# Changing a nanobody one residue at a time against a STAS-like protein

The target is a STAS-like domain-containing protein from Bacteroidales.

Target sequence: MVFTIATDYSIVTGLRHCDVSECSGEDFYHKKLNQAFAEAYQEKDKLTLVLDGVLGGYTPSFLDEAIGNLVYDFGLKTVKQYLEIVSRRESQWLVLINERTYPTWEERRKNGNKPMVTDNHPAWYRLTDEGLVCKVWLQK

Starting nanobody, numbered sequentially along the chain: QVQLVESGGGLVQPRGSLRLSCAASGFTDEIYLMSWYRQAPGKEREMVSTINNDSGSTNYSDSVKGRFTISRDNAKNTVYLHMNSLKPEDTAVYYCNAIYKSGSPWGQGTQVTVSS

Predicted complex (target, then binder):
């Protein structure tokens, strides 16, 4: 299953949170990435997330928020099992995600340090001890 | 304005050595990661090496492992690529990249030519 940010979400991406920019990492996670990843997980398939094609590139905070929330809701082991990130022209993003986003957000998840929500979002998926659950986990 | 300036490229014989430098200036925020890329004629630009500014962790592409070493000089805000055992296939324009809080800018590149 392939998701290309530039064509399936937006050709231009913003900053970390909905309260400071359009097309934020928070917005992308709740509007697109969470549902796409949950579908791949349920179908025992991999989600291939393609970073190439976004005009002007990314800020680190966009990618950190989006991928970080995925780690928070599913755990790092599950994310690494079902997510493949492709960045052929700018593979430095893969290095940053592997060395900074993944370990930081797994630690955050283990300590119960909830993500910040700056907008109201519809229900989203989280992997719990009782399986995949969809609800509104956090409110603005 | 943030700027990355590469230097140290040139013509070198096979099995020779060369040191590239990338000087970073105008960065008001912490740089997270610095990287070297290269682009040979008719090929896509590819990552060569990275250094994590926080942990000091380094990464190398398989084609350069054991021959190239990335290092940094914190005092000068400069990253180096020490290239040893150079081969004709290392001929390319070498680009510096940095990731910092506001983005991931690129340098203009420096040419390395390895010919017998």
């Amino acid at each position: 299953m392939v998701f290309t940010i530039a064509t399936d979400y937006s050709i231009v991406t913003g900053l970390r949170h909905c309260d400071v920019s359009e097309c934020s990492g928070e917005d992308f996670y709740h509007k697109k990435l969470n549902q796409a990843f949950a579908e791949a997980y349920q179908e025992k398939d991999k989600l291939t997330l393609v970073l190439d094609g976004v005009l002007g590139g990314y800020t680190p905070s966009f990618l950190d928020e989006a991928i970080g929330n995925l780690v928070y809701d599913f755990g790092l082991k599950t994310v690494k099992q079902y997510l493949e990130i492709v960045s052929r022209r700018e593979s430095q993003w893969l290095v940053l995600i592997n060395e900074r986003t993944y370990p930081t957000w797994e630690e955050r998840r283990k300590n119960g340090n909830k993500p910040m929500v700056t907008d109201n979002h519809p229900a989203w998926y989280r992997l719990t001890d009782e399986g995949l659950v969809c609800k509104v986990w956090l409110q603005k | 304005q943030v700027q990355l300036v590469e230097s140290g490229g040139g013509l070198v014989q096979p099995r020779g050595s060369l040191r590239l430098s990338c000087a970073a200036s105008g960065f008001t925020d912490e740089i997270y990661l610095m990287s070297w890329y290269r682009q040979a004629p008719g090929k896509e630009r590819e990552m060569v090496s990275t250094i994590n500014n926080d942990s000091g962790s380094t990464n190398y592409s398989d084609s350069v492992k054991g021959r190239f070493t990335i290092s940094r000089d914190n005092a000068k805000n400069t990253v180096y690529l020490h290239m040893n055992s150079l081969k004709p296939e290392d001929t390319a324009v070498y680009y510096c990249n940095a990731i910092y809080k506001s983005g991931s800018p690129w340098g203009q590149g420096t040419q390395v030519t390895v010919s017998s």

Every structure and effect described here comes from a computational prediction of the interface, not from a measurement.

## CDR2 and the target's Glu99

The first mutant, S57Y, was expected to reduce affinity sharply. The nanobody's Ser57, in CDR2, had only grazed the target's Glu99, and with tyrosine there the complex could not be modelled reliably. A rigid aromatic ring may be hard to accommodate at this spot. The starting design remained the template, the best design so far and the basis for the next change.

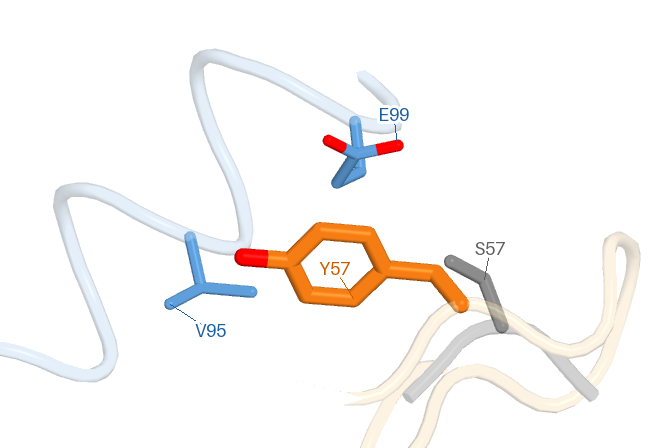
S57Y near the target's Val95 and Glu99, with the old side chain in gray, the new one in orange and target residues in blue. In every panel, a dashed line is a polar contact in that particular model; the description keeps to bonds found in a majority of the models.

## CDR3 and CDR1 against the target's helical surface

I99E, in CDR3, was expected to hurt badly. The nanobody's Ile99 had nestled against the target's Pro60, Gln92, Trp93 and Leu96, whereas the glutamate mutant found no dependable binding position. Burying a charge on such a largely nonpolar patch probably costs too much.

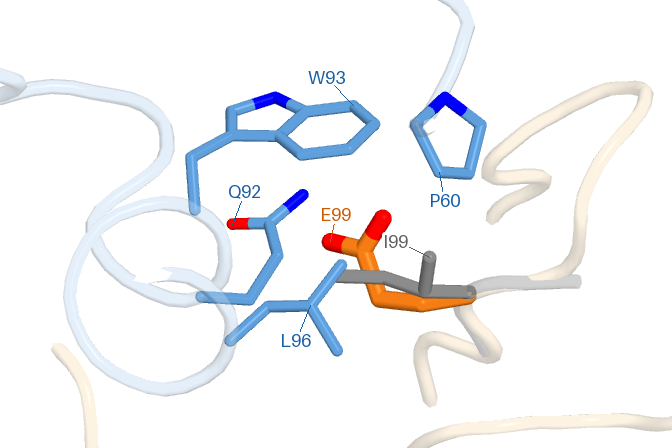
I99E laid onto the earlier design's pose, with the target's Pro60, Gln92, Trp93 and Leu96.

In CDR1, L33W was expected to reduce affinity greatly. Leu33 had rested against the target's Gln92 and Val95. Tryptophan left the placement of the nanobody uncertain, perhaps because its double ring needs more room than this site offers.

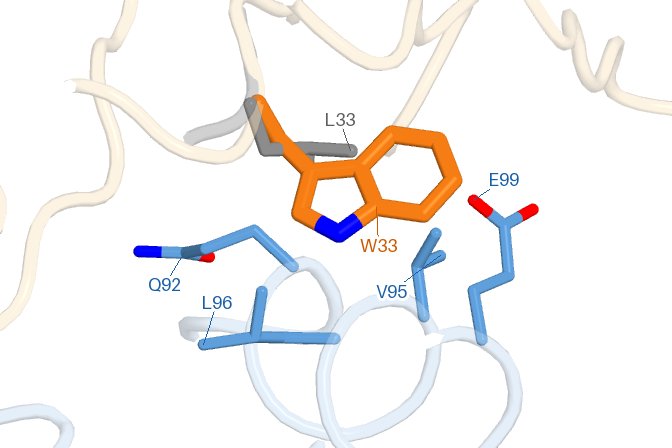
L33W laid onto the earlier design's pose, beside the target's Gln92, Val95, Leu96 and Glu99.

L33K was also expected to hurt severely, and gave no trustworthy complex either. Lysine is slimmer than tryptophan, but its charged tip is presumably a poor substitute for leucine's nonpolar fork next to the target's Val95.

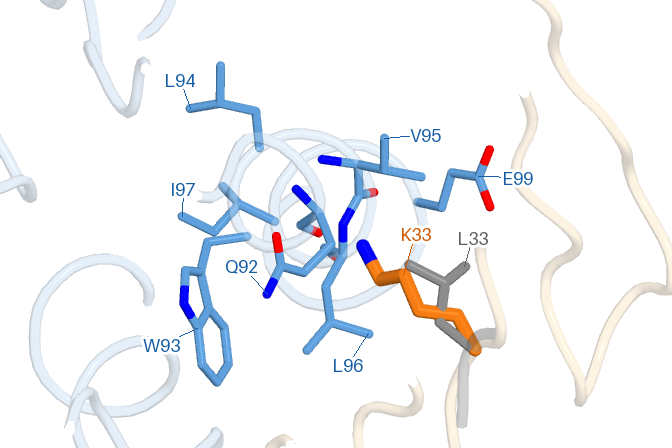
L33K laid onto the earlier design's pose, with the target's Gln92 through Ile97 and Glu99.

## The rim of the interface

S102D, in CDR3, was expected to enhance affinity greatly. Ser102 had only brushed the target's Thr59, and aspartate did little more, lightly touching Thr59 and Pro60. Elsewhere, the nanobody's Thr50 met the target's Glu99 and Asn52 hydrogen-bonded to that residue's backbone, while the nanobody's Tyr37 lost its bond to the backbone of the target's Gln92.

The aspartate's own contacts do not explain so large an effect, though it might act through the shape of the loop or longer-range electrostatics. This mutant became the template.

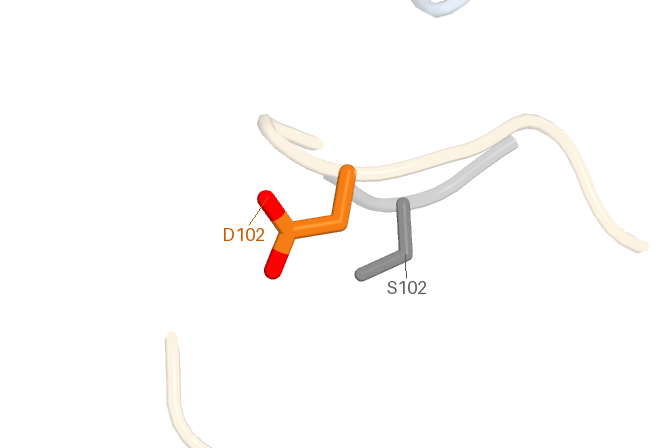
S102D, with no target residue close enough to be drawn.

Back in CDR2, S57K was expected to help. Serine had no steady contact in this template, but lysine lay against the target's Glu99. A flexible, positively charged chain plausibly suits this acidic neighbor better than the tyrosine tried earlier, although no salt bridge was seen.

The nanobody's Tyr32, Leu33 and Tyr37 also gained contacts with the target's Pro60, Gln92 and Ser91, respectively. In exchange, Leu33 and Thr50 came away from Glu99, and Tyr37 stopped packing against Gln92. The template now carried S57K/S102D.

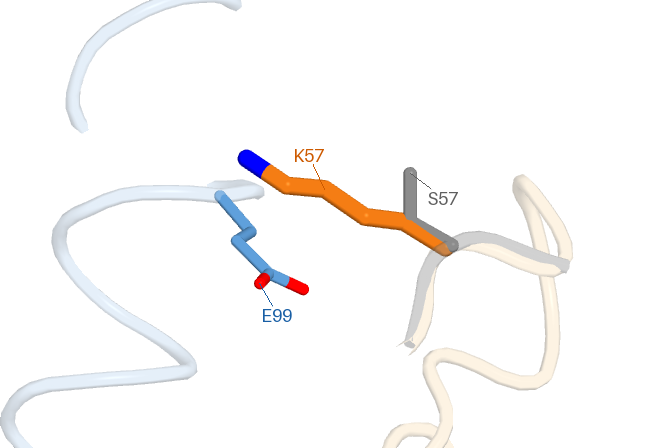
S57K beside the target's Glu99, with the old binder laid onto the new pose.

## Around the target's Gln92 and Trp93

I99L was expected to reduce affinity steeply. Leucine kept isoleucine's contacts with the target's Gln92 and Leu96 but missed Pro60 and Trp93. The nanobody's Tyr32, Lys57 and Asn97 lost packing as well. Because the two side chains are isomers that differ in where they branch, the result suggests that this patch selects for shape as well as hydrophobicity.

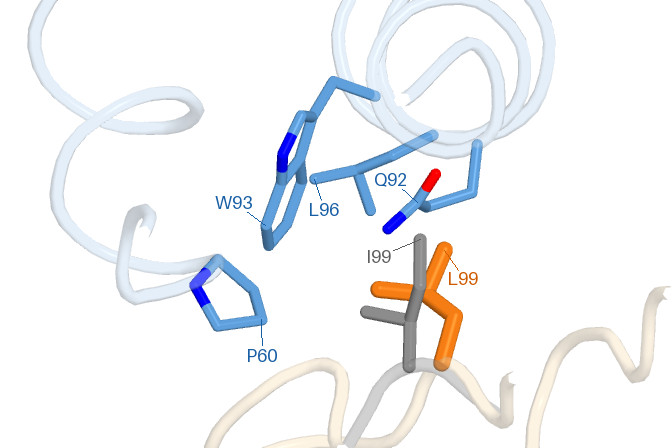
I99L among the target's Pro60, Gln92, Trp93 and Leu96.

Farther along CDR3, S104N was expected to hurt a great deal. Like serine, asparagine hydrogen-bonded to the target's Gln92 and leaned on Trp93, so the local contacts do not account for the outcome. The larger side chain may have nudged its surroundings: the nanobody's Leu33 traded the target's Gln92 for Leu96 and Glu99, Tyr32 left Pro60, and Tyr37 lost its bond to Ser91.

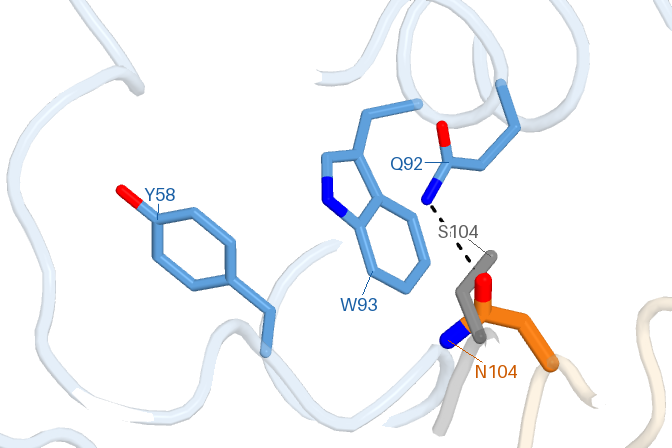
S104N with the target's Tyr58, Gln92 and Trp93.

L33F was expected to reduce affinity. Phenylalanine kept leucine's contact with the target's Val95, gave up Gln92 and reached Leu96, Glu99 and Arg100. Although other nanobody residues gained packing against Gln92, the framework's Tyr37 lost hydrogen bonds to the target's Ser91 and Gln92. As with tryptophan, extra bulk seems to have been the problem, and touching more of the target did not make up for it.

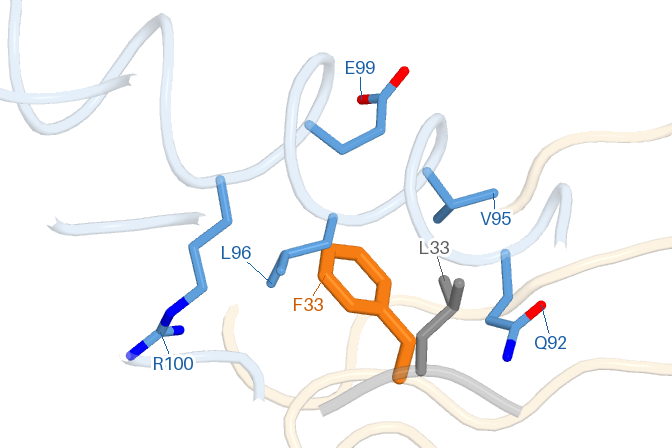
L33F against the target's Gln92, Val95, Leu96, Glu99 and Arg100.

S104V was expected to leave affinity about the same. Valine could not make serine's hydrogen bond, but it sat against both Gln92 and Trp93 of the target, so that bond appears dispensable when a compact side chain fills the space. The nanobody's Tyr32, Leu33 and Tyr37 shed contacts much as they had with asparagine, which makes those losses a doubtful explanation for the earlier result. The template kept Ser104.

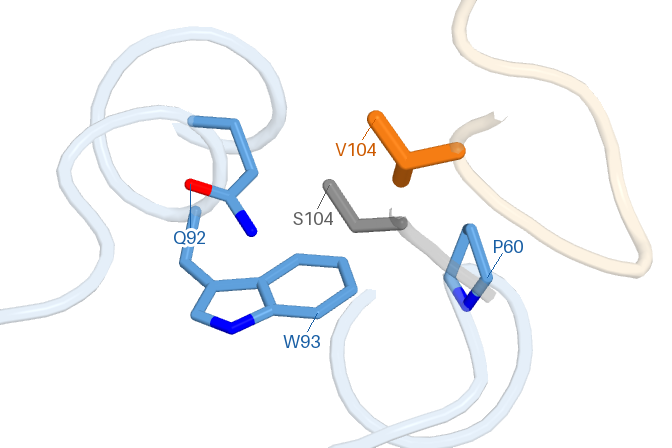
S104V near the target's Pro60, Gln92 and Trp93.

With S104L, the change was expected to hurt substantially. Leucine replaced serine's hydrogen bond with packing against the target's Gln92 and Trp93, just as valine had, while the nanobody's Tyr37 lost its bonds to Ser91 and the Gln92 backbone. Size is the simplest reading of this position: serine and valine were tolerated, while the longer asparagine and leucine were not, whatever their polarity.

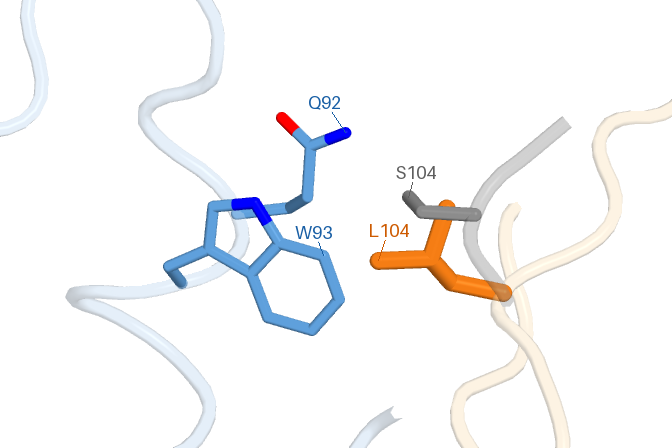
S104L beside the target's Gln92 and Trp93.

## The patch between the target's Pro60 and Leu96

I99K was expected to reduce affinity drastically. Isoleucine's fit against the target's Pro60, Gln92, Trp93 and Leu96 gave way to a complex with no reliable arrangement. Together with the glutamate mutant, this suggests that neither charge suits the patch.

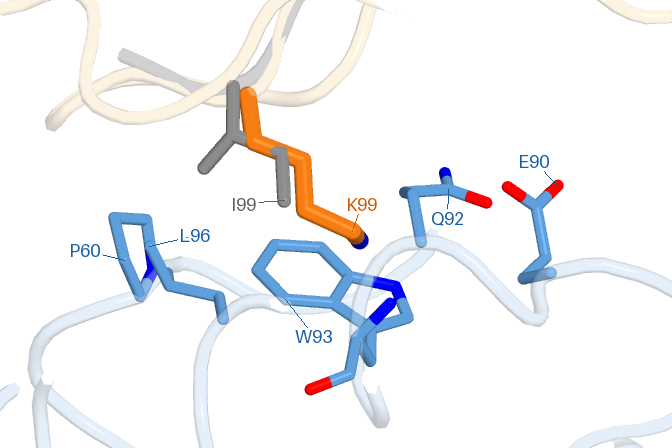
I99K laid onto the earlier design's pose, with the target's Pro60, Glu90, Gln92, Trp93 and Leu96.

I99T, too, was expected to hurt heavily. Of isoleucine's partners on the target, threonine retained only Trp93. The nanobody's Tyr32 and Leu33 picked up Leu96, while Asn97 lost its packing against Gln92. Threonine branches at the same carbon as isoleucine, but is probably too short and too polar to cover this surface.

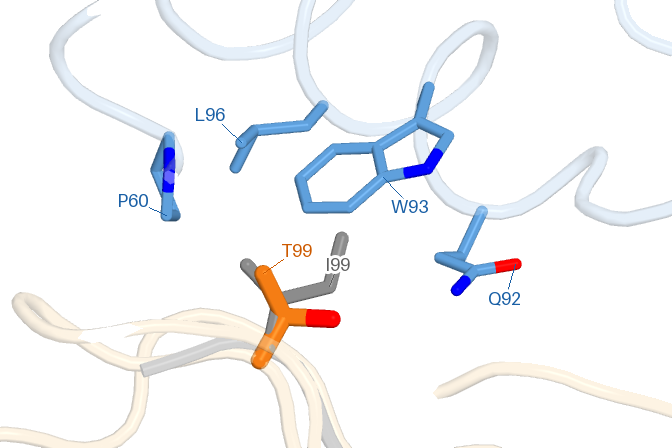
I99T facing the target's Pro60, Gln92, Trp93 and Leu96.

I99Y was expected to reduce affinity by a wide margin. Tyrosine still touched the target's Pro60, Gln92 and Leu96 and added a hydrogen bond to the Gln92 backbone, but it lost Trp93, and the nanobody shifted. Its Tyr32 formed new bonds with the target's Arg16 and Arg100, while Tyr37 lost those to Ser91 and the Gln92 backbone. The ring apparently could be housed only by disturbing the wider fit.

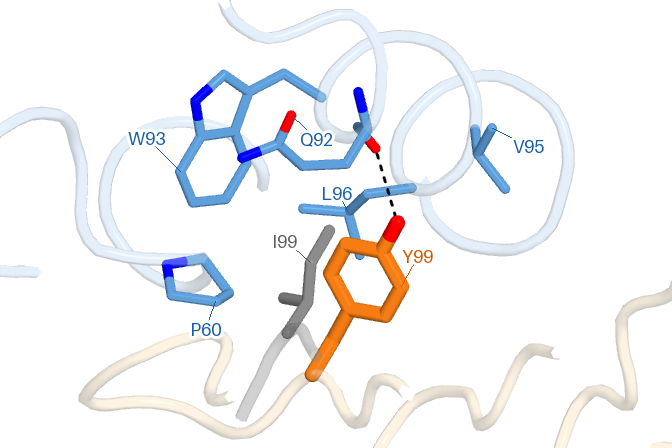
I99Y with the target's Pro60, Gln92, Trp93, Val95 and Leu96.

## Near the target's Glu99 and Arg100

Y32P, in CDR1, was expected neither to help nor to hurt appreciably. Tyrosine had lain against the target's Pro60 and Arg100, while proline touched Leu96 and Arg100. The nanobody's Glu30 also formed a salt bridge with Arg100, which may have offset the loss of the aromatic ring. Tyr32 stayed in the template.

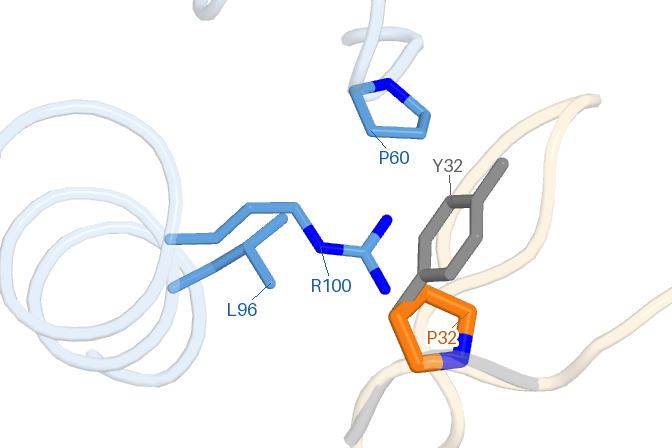
Y32P near the target's Pro60, Leu96 and Arg100.

In CDR2, N52D was expected to hurt. Asparagine had hydrogen-bonded to the target's Glu99, whereas aspartate formed a salt bridge with Arg100, and the nanobody's Tyr32, Leu33 and Tyr37 rearranged their contacts. The change swaps a hydrogen-bond donor for a negative charge beside a glutamate, and the new salt bridge apparently did not repay that cost.

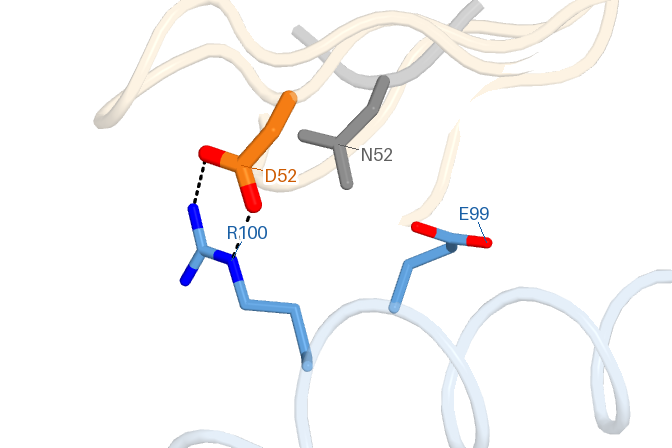
N52D between the target's Glu99 and Arg100.

## What this target wants from a binder

The best design overall was S57K/S102D. It was expected to enhance affinity greatly over the starting nanobody, and its interface was predicted with confidence.

Final sequence: QVQLVESGGGLVQPRGSLRLSCAASGFTDEIYLMSWYRQAPGKEREMVSTINNDSGKTNYSDSVKGRFTISRDNAKNTVYLHMNSLKPEDTAVYYCNAIYKDGSPWGQGTQVTVSS

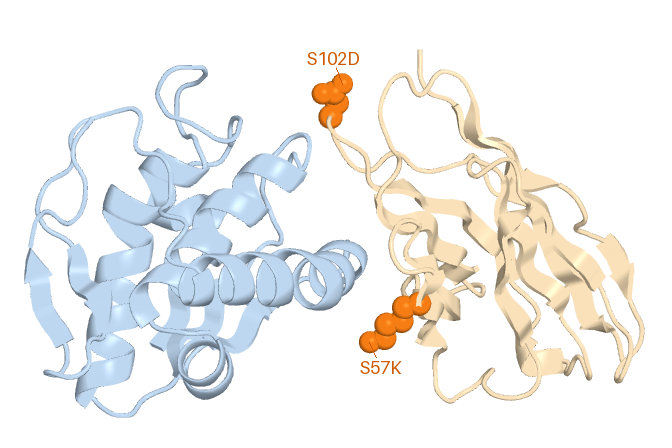
The final complex, with the target in pale blue, the nanobody in pale orange and the side chains that differ from the start as orange spheres.

At the center, the predictions favor closely fitted aliphatic side chains: the nanobody's Ile99 against the target's Pro60, Gln92, Trp93 and Leu96, and its Leu33 against Gln92 and Val95. Every replacement tried at either position was expected to hurt. Nanobody position 104, beside the target's Gln92 and Trp93, appears to need a small residue such as serine or valine, while position 32 accepted proline as well as tyrosine.

Hydrogen bonds flank this core in the final model, from the nanobody's Tyr37 to the target's Ser91 and Gln92, and from Asn52 and Asn59 to the target's Glu99, although Tyr37 and Asn59 were never varied. Near Glu99, the predictions favor a neutral donor at nanobody position 52 and lysine at 57. They also favor aspartate at 102, for reasons the contacts leave open.

They argue against charges or aromatic rings at nanobody positions 33 and 99, longer side chains at 104, tyrosine at 57 and an acid at 52. Both predicted gains came from serines at the rim that had scarcely touched the target.